Substitutions at a Nanobody Interface with Aldehyde-Activating Protein

The target is the aldehyde-activating protein from Parvibaculum: MADLPIEGGCLCGAIRYELTEAPLHSTICHCRMCQQAAGAAVVPWVTVKIEAFRVTKGELKDYRSSPPASRGFCGNCGTQISFWHEARGEEIDVTLASLDDQDAFPPTRQIFTESRPAYMKGFDADLPGME

The starting nanobody, numbered sequentially rather than by an antibody scheme, is: QVQLVESGGGLVQPGGSLRLSCVASGFTVSDYYMNWFRQAPGKEREFVAGVYGRDGSTYYADSVKGRFTVSRDDAKNTVYLQMNSLKPEDTGVYYCKRLDFKRIEVLWGQGTQVTVSS

Modelled complex:
């Protein structure tokens, strides 16, 4: 049982945030946009209701990565923090690795595995795919 | 003070049209993501349409594509929703929403009722 609020932030400390509710989902994303945005082979996300996410220090920079999607990040150090899509407008995704305790919500599923690079085959084979 | 005020709702027959307005005070609509949501009785709010203020790009729920058009008048600081070919399933309270992605802050209007009935 996780203590609330759940806290996180960017590498340099300029951005701090809280989650005031437990995540609805914890998911590994393999999609190409997440890979490129984070410079990483995968990005684990937790999903919360948008009203449960509060920035407590600093301000996110916003990049519109596609029509209806927005990615929030630290303008000083580049840490990717949030992903929001208008069609899922009551939810927001937060990078698991930006939580202070990223082991609190281990991923239970993965998505867009068709975009997994060949060098990543075999990682997280025990997680069910969500298509 | 910061607020959103919706207007333009009403009773309309199937196939009819309405134009909703969302007048913003205390901030500039072109600086934010401005969305329309709706809520039918006993259901969750659902996304309808949105416009991003910087570049004016728009996005629509599949259920309203081709029938609804979202637009913005920067001189009047107002967001519009033109609703054509209305159906009974479009009935609900329509809300204007501002999303500030710098701090992940949401502002809702009080809503305007749209009723599509013969």
């Amino acid at each position: 049982m996780a203590d609330l609020p759940i806290e996180g932030g960017c590498l340099c400390g300029a951005i701090r945030y809280e989650l005031t509710e437990a995540p609805l989902h914890s998911t590994i994303c393999h999609c190409r946009m997440c890979q490129q945005a984070a410079g990483a082979a995968v990005v684990p996300w937790v999903t919360v209701k948008i009203e449960a996410f509060r920035v407590t220090k600093g301000e996110l920079k916003d990049y519109r990565s596609s029509p209806p999607a927005s990615r929030g990040f630290c303008g000083n150090c580049g840490t990717q923090i949030s992903f929001w899509h208008e069609a899922r407008g009551e939810e927001i995704d937060v990078t698991l690795a930006s939580l202070d305790d990223q082991d609190a919500f281990p991923p239970t599923r993965q998505i867009f595995t068709e975009s997994r690079p060949a060098y990543m085959k075999g990682f997280d084979a025990d997680l069910p795919g969500m298509e | 003070q910061v607020q959103l005020v919706e207007s333009g709702g009403g009773l309309v027959q199937p196939g009819g049209s309405l134009r909703l307005s969302c007048v913003a005070s205390g901030f500039t609509v072109s600086d934010y993501y401005m969305n329309w949501f709706r809520q039918a009785p006993g259901k969750e709010r659902e996304f309808v349409a949105g416009v991003y203020g910087r570049d004016g790009s728009t996005y629509y729920a599949d259920s309203v594509k081709g029938r609804f058009t979202v637009s913005r008048d920067d001189a009047k600081n107002t967001v519009y929703l033109q609703m054509n070919s209305l159906k009974p399933e479009d009935t609900g309270v329509y809300y204007c929403k501002r999303l500030d992605f710098k701090r992940i802050e949401v502002l809702w209007g009080q809503g305007t009722q749209v009723t599509v009935s013969s």

All structures and binding effects described here are model predictions, and experiments might show otherwise.

The first candidate carries L99H in CDR3, and its predicted affinity rises over that of the starting design. Leu99 rests against the target's Ile50 and Trp84. His99 gives up Ile50 but stays against Trp84, and it also reaches the target's loop residue Glu86, with which it forms a hydrogen bond. A ring that can both lie against tryptophan and donate a hydrogen bond probably suits this mixed surface better than an aliphatic chain. This candidate becomes the template, the best design so far, on which new substitutions are made.

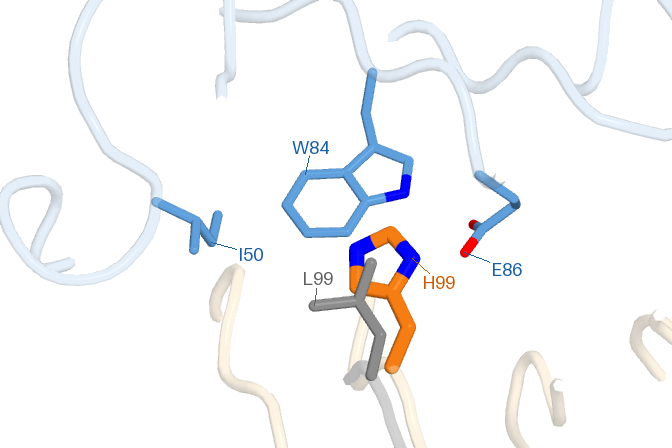
L99H beside target Ile50, Trp84 and Glu86, with the old side chain in gray, the new one in orange and target residues in blue. In every panel, a dashed line is a polar contact in that particular model; the text follows the consensus of the predictions, so the two can differ.

Y32D+Y33R+H99F+I104A, spanning CDR1 and CDR3, is predicted to boost binding. Tyr33 hydrogen-bonds to the target's Asp62, whereas Arg33 forms salt bridges with both Asp62 and Glu86 and hydrogen bonds with the backbone of Pro67 and Ala69. It also lies against the target's Ser70 and Arg64, despite the latter's like charge. Phe99 keeps the contacts with Trp84 and Glu86 without the histidine's hydrogen bond. Ala104 retains only Phe53 of the hydrophobic target patch that isoleucine covers, and position 32 has no lasting contact either way. The arginine network is a plausible source of the gain, although this candidate cannot separate the four substitutions. All four pass into the template.

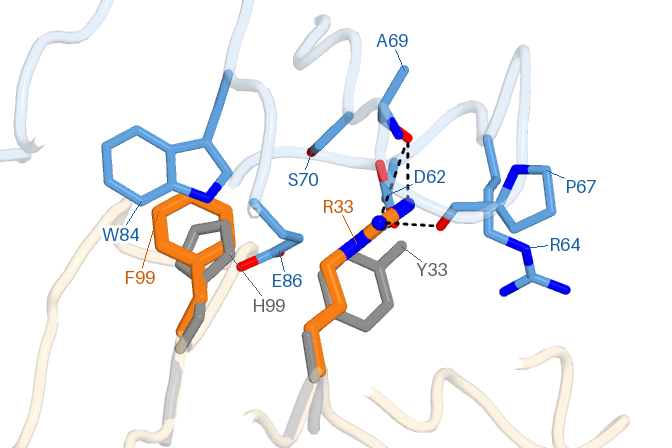
Y33R and H99F with target Asp62, Arg64, Pro67, Ala69, Ser70, Trp84 and Glu86.

The R33L candidate underperforms the new template in silico. Leucine can form neither the salt bridges nor the hydrogen bonds of the arginine side chain, and the nanobody adopts a different orientation, with Leu33 against the target's Trp84. This single change supports the inference that the polar network of Arg33 is worth more than a hydrophobic contact here.

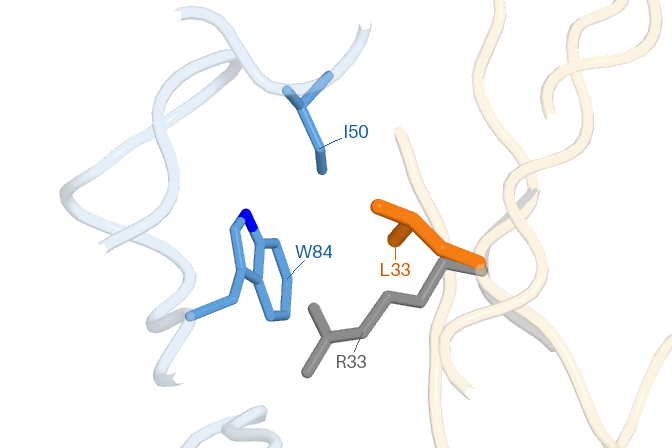
R33L near target Ile50 and Trp84, with the old binder superimposed on the new pose.

With Y52W+D55Y+K97Y+K102E, predicted affinity falls sharply. In the template's CDR2, Tyr52 lies against the target's Pro67, Pro68 and Glu86, and Asp55 pairs with its Arg64. In CDR3, Lys97 pairs with the target's Glu90, and Lys102 lies beside its Glu59. The candidate cannot be placed reliably, so its contacts are unknown. Removing two salt bridges, enlarging a ring and bringing an acid next to Glu59 could each contribute.

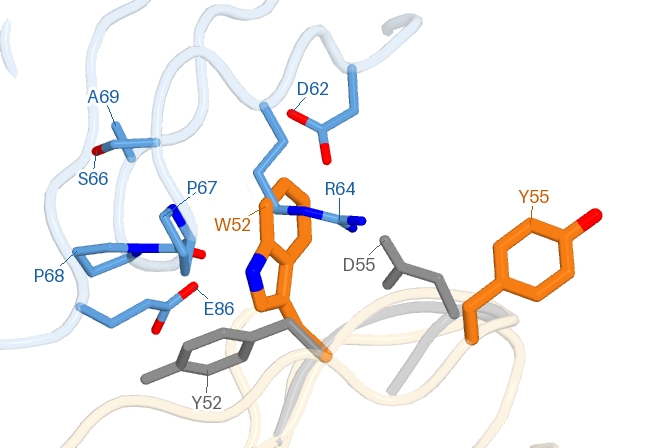
Y52W and D55Y overlaid on the template's pose, near target Asp62, Arg64, Pro67, Pro68 and Glu86.

N35F, in CDR1, is predicted to diminish binding greatly. Asn35 hydrogen-bonds to the target's Glu86, while Phe35 only grazes Trp84 and Gly89. The nanobody shifts, and its Arg33 loses the salt bridge to Glu86 as well. A bulky nonpolar ring thus appears to deprive this glutamate of two polar partners at once.

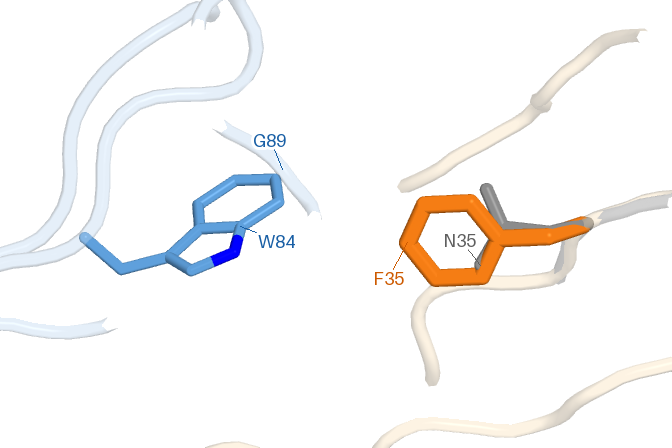
N35F near target Trp84 and Gly89, with the old binder superimposed on the new pose.

The CDR2 substitution Y59E underperforms by a wide margin in silico. Tyr59 sits against the target's Pro68 and His85, and with glutamate in its place no dependable complex emerges. The loss of a broad ring against proline is a likely cause, perhaps compounded by a new negative charge near the target's acidic Glu86 loop.

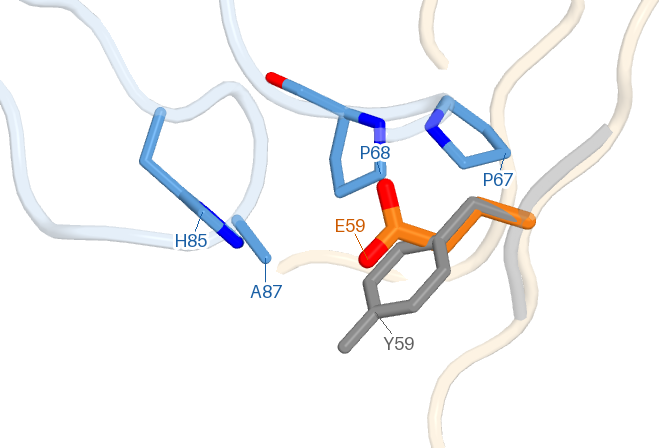
Y59E overlaid on the template's pose, with target Pro67, Pro68, His85 and Ala87.

Predicted affinity falls steeply for N35S+G53T+Y59L+V106E, which alters all three CDRs. Several local contacts survive: Ser35 still hydrogen-bonds to the target's Glu86, and Leu59 keeps Pro68 while losing His85. Thr53 settles against the target's Arg64, which glycine hardly reaches. Glu106, however, puts a charge against the target's hydrophobic Ile50 and lacks valine's contact with Trp84. The binder's Arg33 also loses its salt bridge to Glu86, which pairs with binder Lys97 instead. The misplaced charge and the rearranged network are both reasonable explanations, but no single substitution can be blamed.

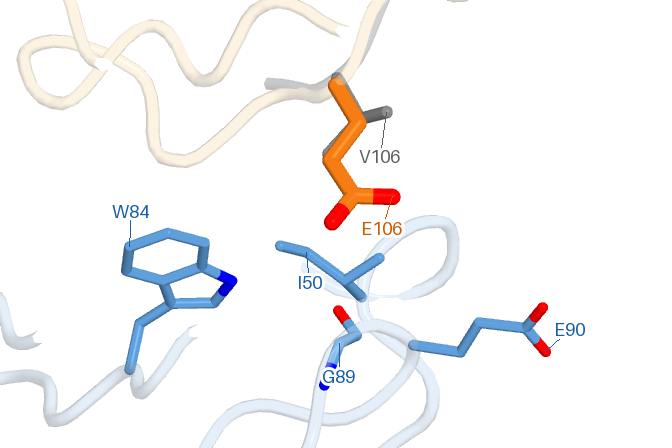
V106E with target Ile50, Trp84, Gly89 and Glu90.

In CDR3, R103V is predicted to diminish binding. Arg103 only brushes the target's Phe53, Val55 and Gly58 in this template, and Val103 is similarly marginal against Val55 and Glu59, so the local contacts explain little. Farther away, the binder's Arg33 exchanges its hydrogen bonds to the target's Pro67 and Ala69 backbone for one to Ser70, which may indicate an indirect cost.

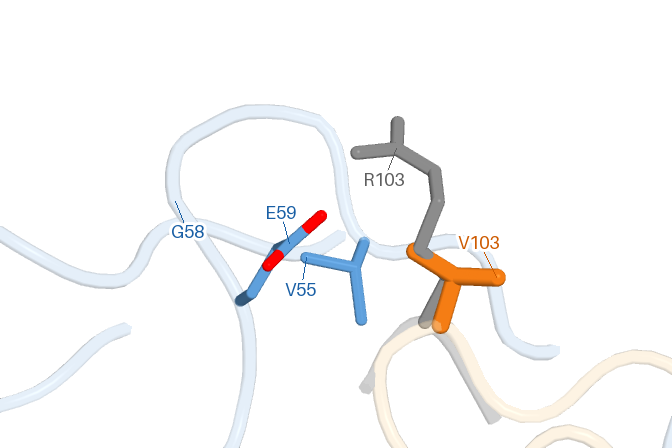
R103V with target Val55, Gly58 and Glu59.

F99Y adds only a hydroxyl group, yet predicted affinity falls markedly. Phe99 contacts the target's Trp84 and Glu86, whereas Tyr99 contacts Ile50 and Trp84, as the original leucine does. The binder's Arg33 again loses its hydrogen bonds to the target backbone. Since both histidine and phenylalanine reach Glu86, the site may accept a compact ring but lack room for the extra hydroxyl in the same orientation.

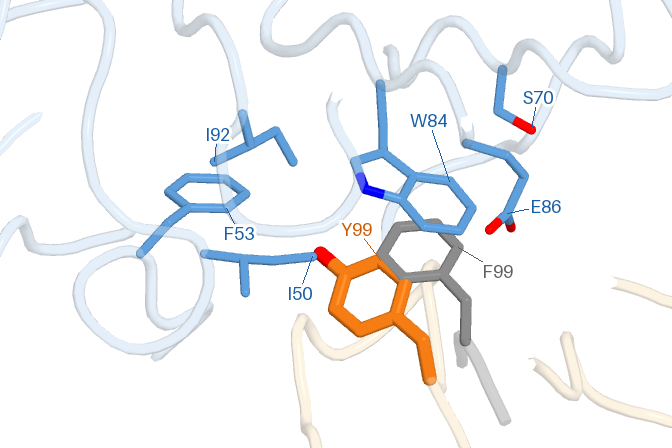
F99Y among target Ile50, Phe53, Ser70, Trp84, Glu86 and Ile92.

The candidate D55R+S57T+K97R+R103F strongly underperforms in silico. It has no trustworthy placement on the target, leaving only the template's contacts as a guide. D55R turns the salt-bridge partner of the target's Arg64 into a like charge, the most evident liability. The other substitutions alter Ser57 against the target's Pro67, Lys97 opposite its Glu90, and the lightly engaged Arg103, and their shares in the loss remain unresolved.

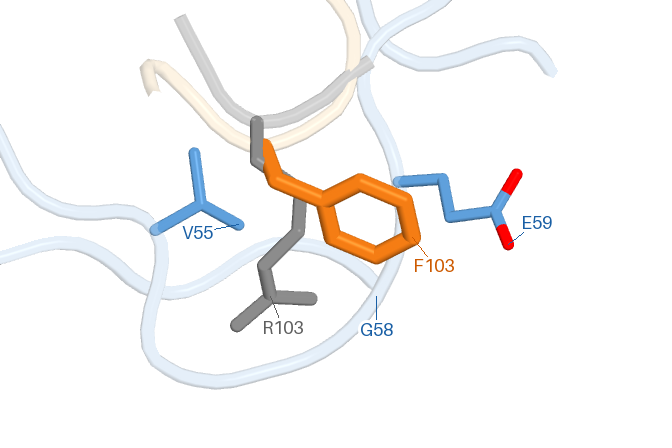
R103F with target Val55, Gly58 and Glu59.

R33Y restores the starting residue and is predicted to diminish binding substantially. Tyr33 hydrogen-bonds to the target's Asp62 and Ser70 and leans on Trp84, but it does not bridge the two acids or bond to the backbone as arginine does. The binder's Tyr52 also leaves the target's Pro67 and Pro68. This reversion isolates one member of the earlier fourfold change and shows that, in this background, the predicted advantage depends heavily on Arg33.

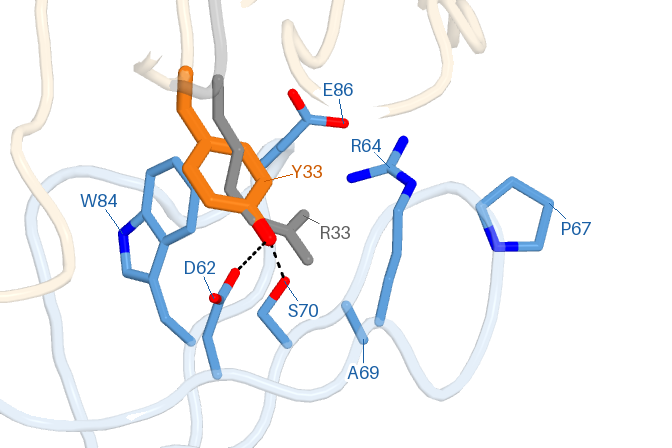
R33Y with target Asp62, Arg64, Pro67, Ala69, Ser70, Trp84 and Glu86.

For Y52F+K97E+K102R+A104W, predicted affinity falls far below that of the template. No well-defined complex is obtained. K97E reverses the charge facing the target's Glu90, and A104W puts the largest side chain where alanine meets the target's Phe53, so repulsion and crowding are both possible. Y52F and K102R are chemically milder, but their effects cannot be read from this combination.

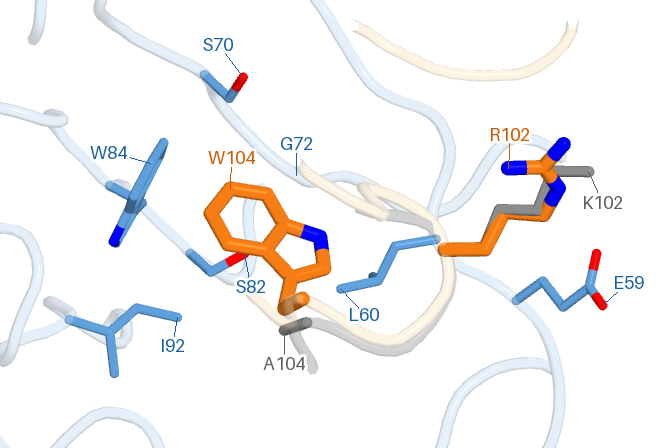
A104W and K102R with target residues including Glu59, Leu60, Trp84 and Ile92.

R33K conserves the positive charge but underperforms in silico. The nanobody docks differently, with Lys33 against the target's Ile50 and Trp84 and paired with Glu90 in place of Asp62 and Glu86. Together with the leucine and tyrosine results, this suggests that the position needs arginine's flat guanidinium group, which combines charge with hydrogen bonding in several directions.

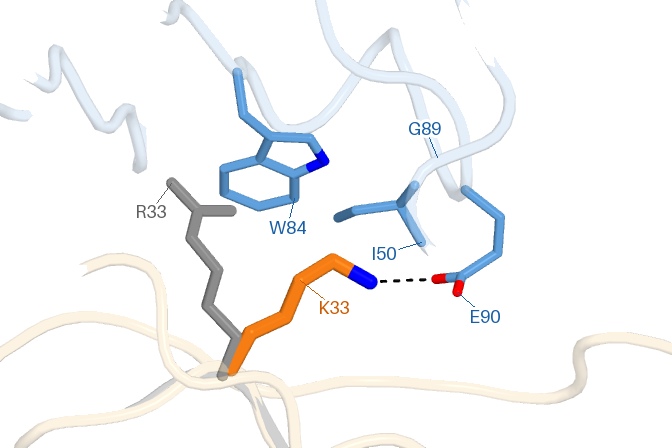
R33K near target Ile50, Trp84, Gly89 and Glu90, with the old binder superimposed on the new pose.

Y59R is predicted to diminish binding severely. Arg59 leaves the tyrosine's site on the target's Pro68 and His85 and lies against Glu86. The nanobody moves, and its Arg33 loses the hydrogen bonds to the target's Pro67 and Ala69 backbone. Because both charges fare poorly at position 59, the neutral aromatic surface of tyrosine is probably what matters.

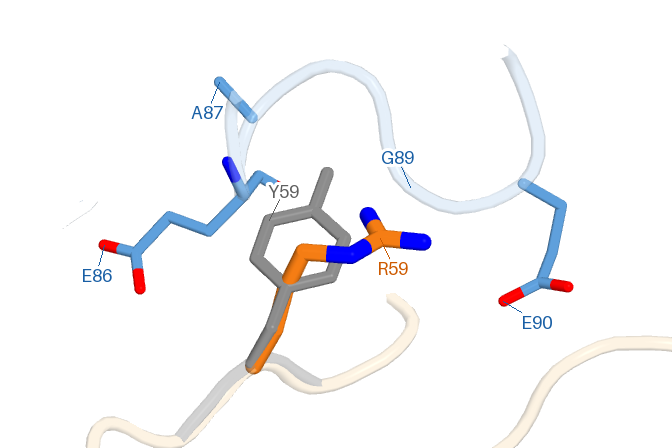
Y59R near target Glu86, Ala87, Gly89 and Glu90, with the old binder superimposed on the new pose.

With K102R alone in CDR3, predicted affinity rises. Like lysine, Arg102 lies against the target's Glu59 and makes a main-chain hydrogen bond with the backbone of Leu60. The unchanged contacts do not explain the gain, although arginine's broader charged group may complement Glu59 better. K102R joins the template, and its earlier appearance in a poorly performing combination shows how other substitutions can mask a useful one.

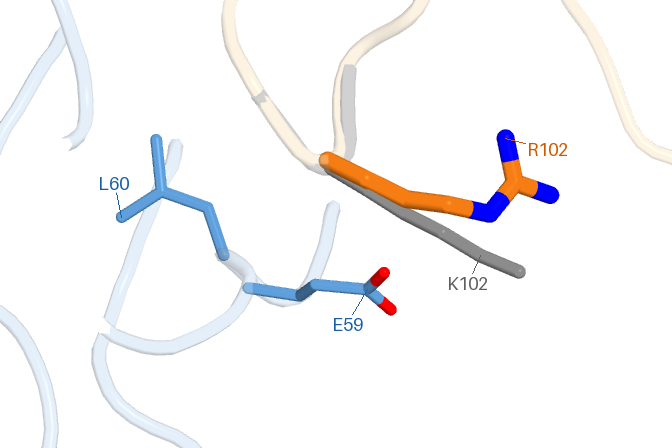
K102R with target Glu59 and Leu60.

At the adjacent position, R103G greatly underperforms the updated template in silico. Arg103 here rests on the target's Val55 and hydrogen-bonds to its backbone, while the glycine candidate has no reliable binding orientation. Removing the side chain probably costs packing and makes CDR3 more flexible, which would fit the milder loss seen earlier with valine.

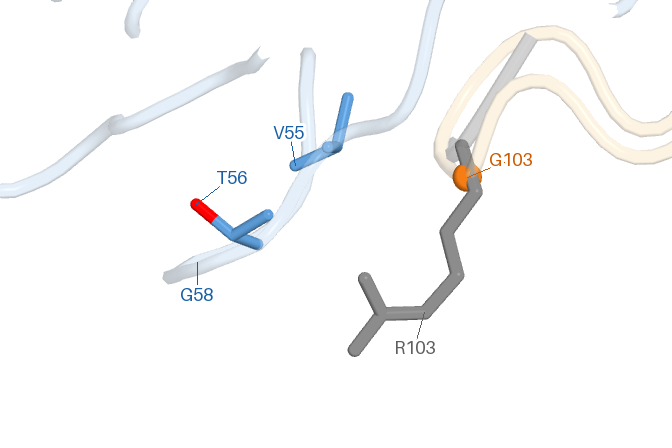
R103G with target Val55, Thr56 and Gly58.

Predicted affinity falls sharply with Y52E in CDR2. Tyr52 covers the target's Pro67, Pro68 and Glu86, and the position of the substituted nanobody is too uncertain to assign contacts. Glutamate presumably offers the prolines less surface while bringing a like charge toward Glu86.

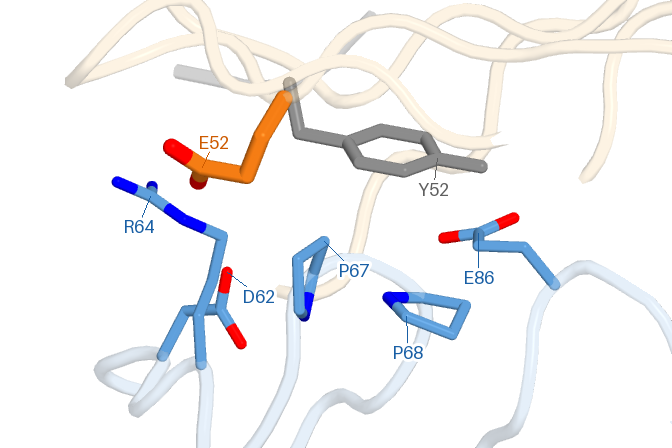
Y52E overlaid on the template's pose, with target Asp62, Arg64, Pro67, Pro68 and Glu86.

The best design overall is therefore the template carrying Y32D+Y33R+L99F+K102R+I104A relative to the start. It far outperforms the starting design in silico, and its interface is predicted with confidence. Its sequence is: QVQLVESGGGLVQPGGSLRLSCVASGFTVSDDRMNWFRQAPGKEREFVAGVYGRDGSTYYADSVKGRFTVSRDDAKNTVYLQMNSLKPEDTGVYYCKRFDFRRAEVLWGQGTQVTVSS

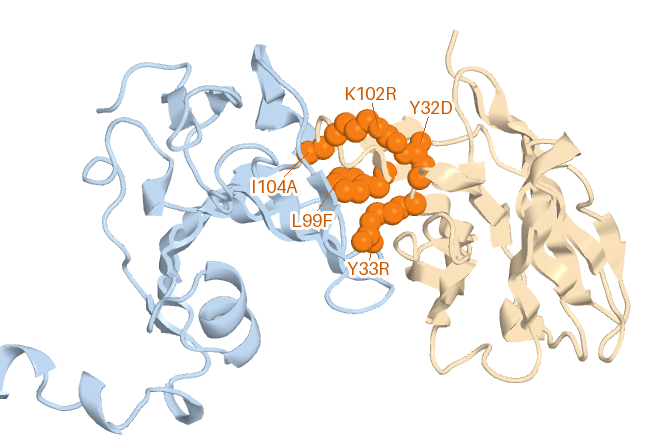
The final complex, with the target in pale blue, the binder in pale orange and side chains that differ from the start as orange spheres.

The predictions favor a binder that meets the target's acidic residues with well-placed polar partners. Arginine at binder position 33 is central, bridging the target's Asp62 and Glu86 and bonding to the backbone of Pro67 and Ala69. A small hydrogen-bonding residue, Asn35, supports it at Glu86. The binder's Asp55 and Lys97 add salt bridges to the target's Arg64 and Glu90, respectively, although neither position is tested alone.

Around this network, the predictions favor tyrosines at binder positions 52 and 59 against the target's proline-containing loop, and a compact ring such as phenylalanine at 99 against its Trp84 and Glu86. Arginines are preferred at 102 and 103, alongside the target's Glu59 and Val55. Ala104 and Val106 supply small nonpolar contacts, with support only from combined substitutions. The changes to avoid are replacement of Arg33, even by lysine, a bulky ring at 35, an acid at 52, either charge at 59, tyrosine at 99, and valine or glycine at 103. Charge reversals at 55, 97 and 102 and an acid at 106 are also suspect, since each appears only in candidates whose predicted affinity falls steeply.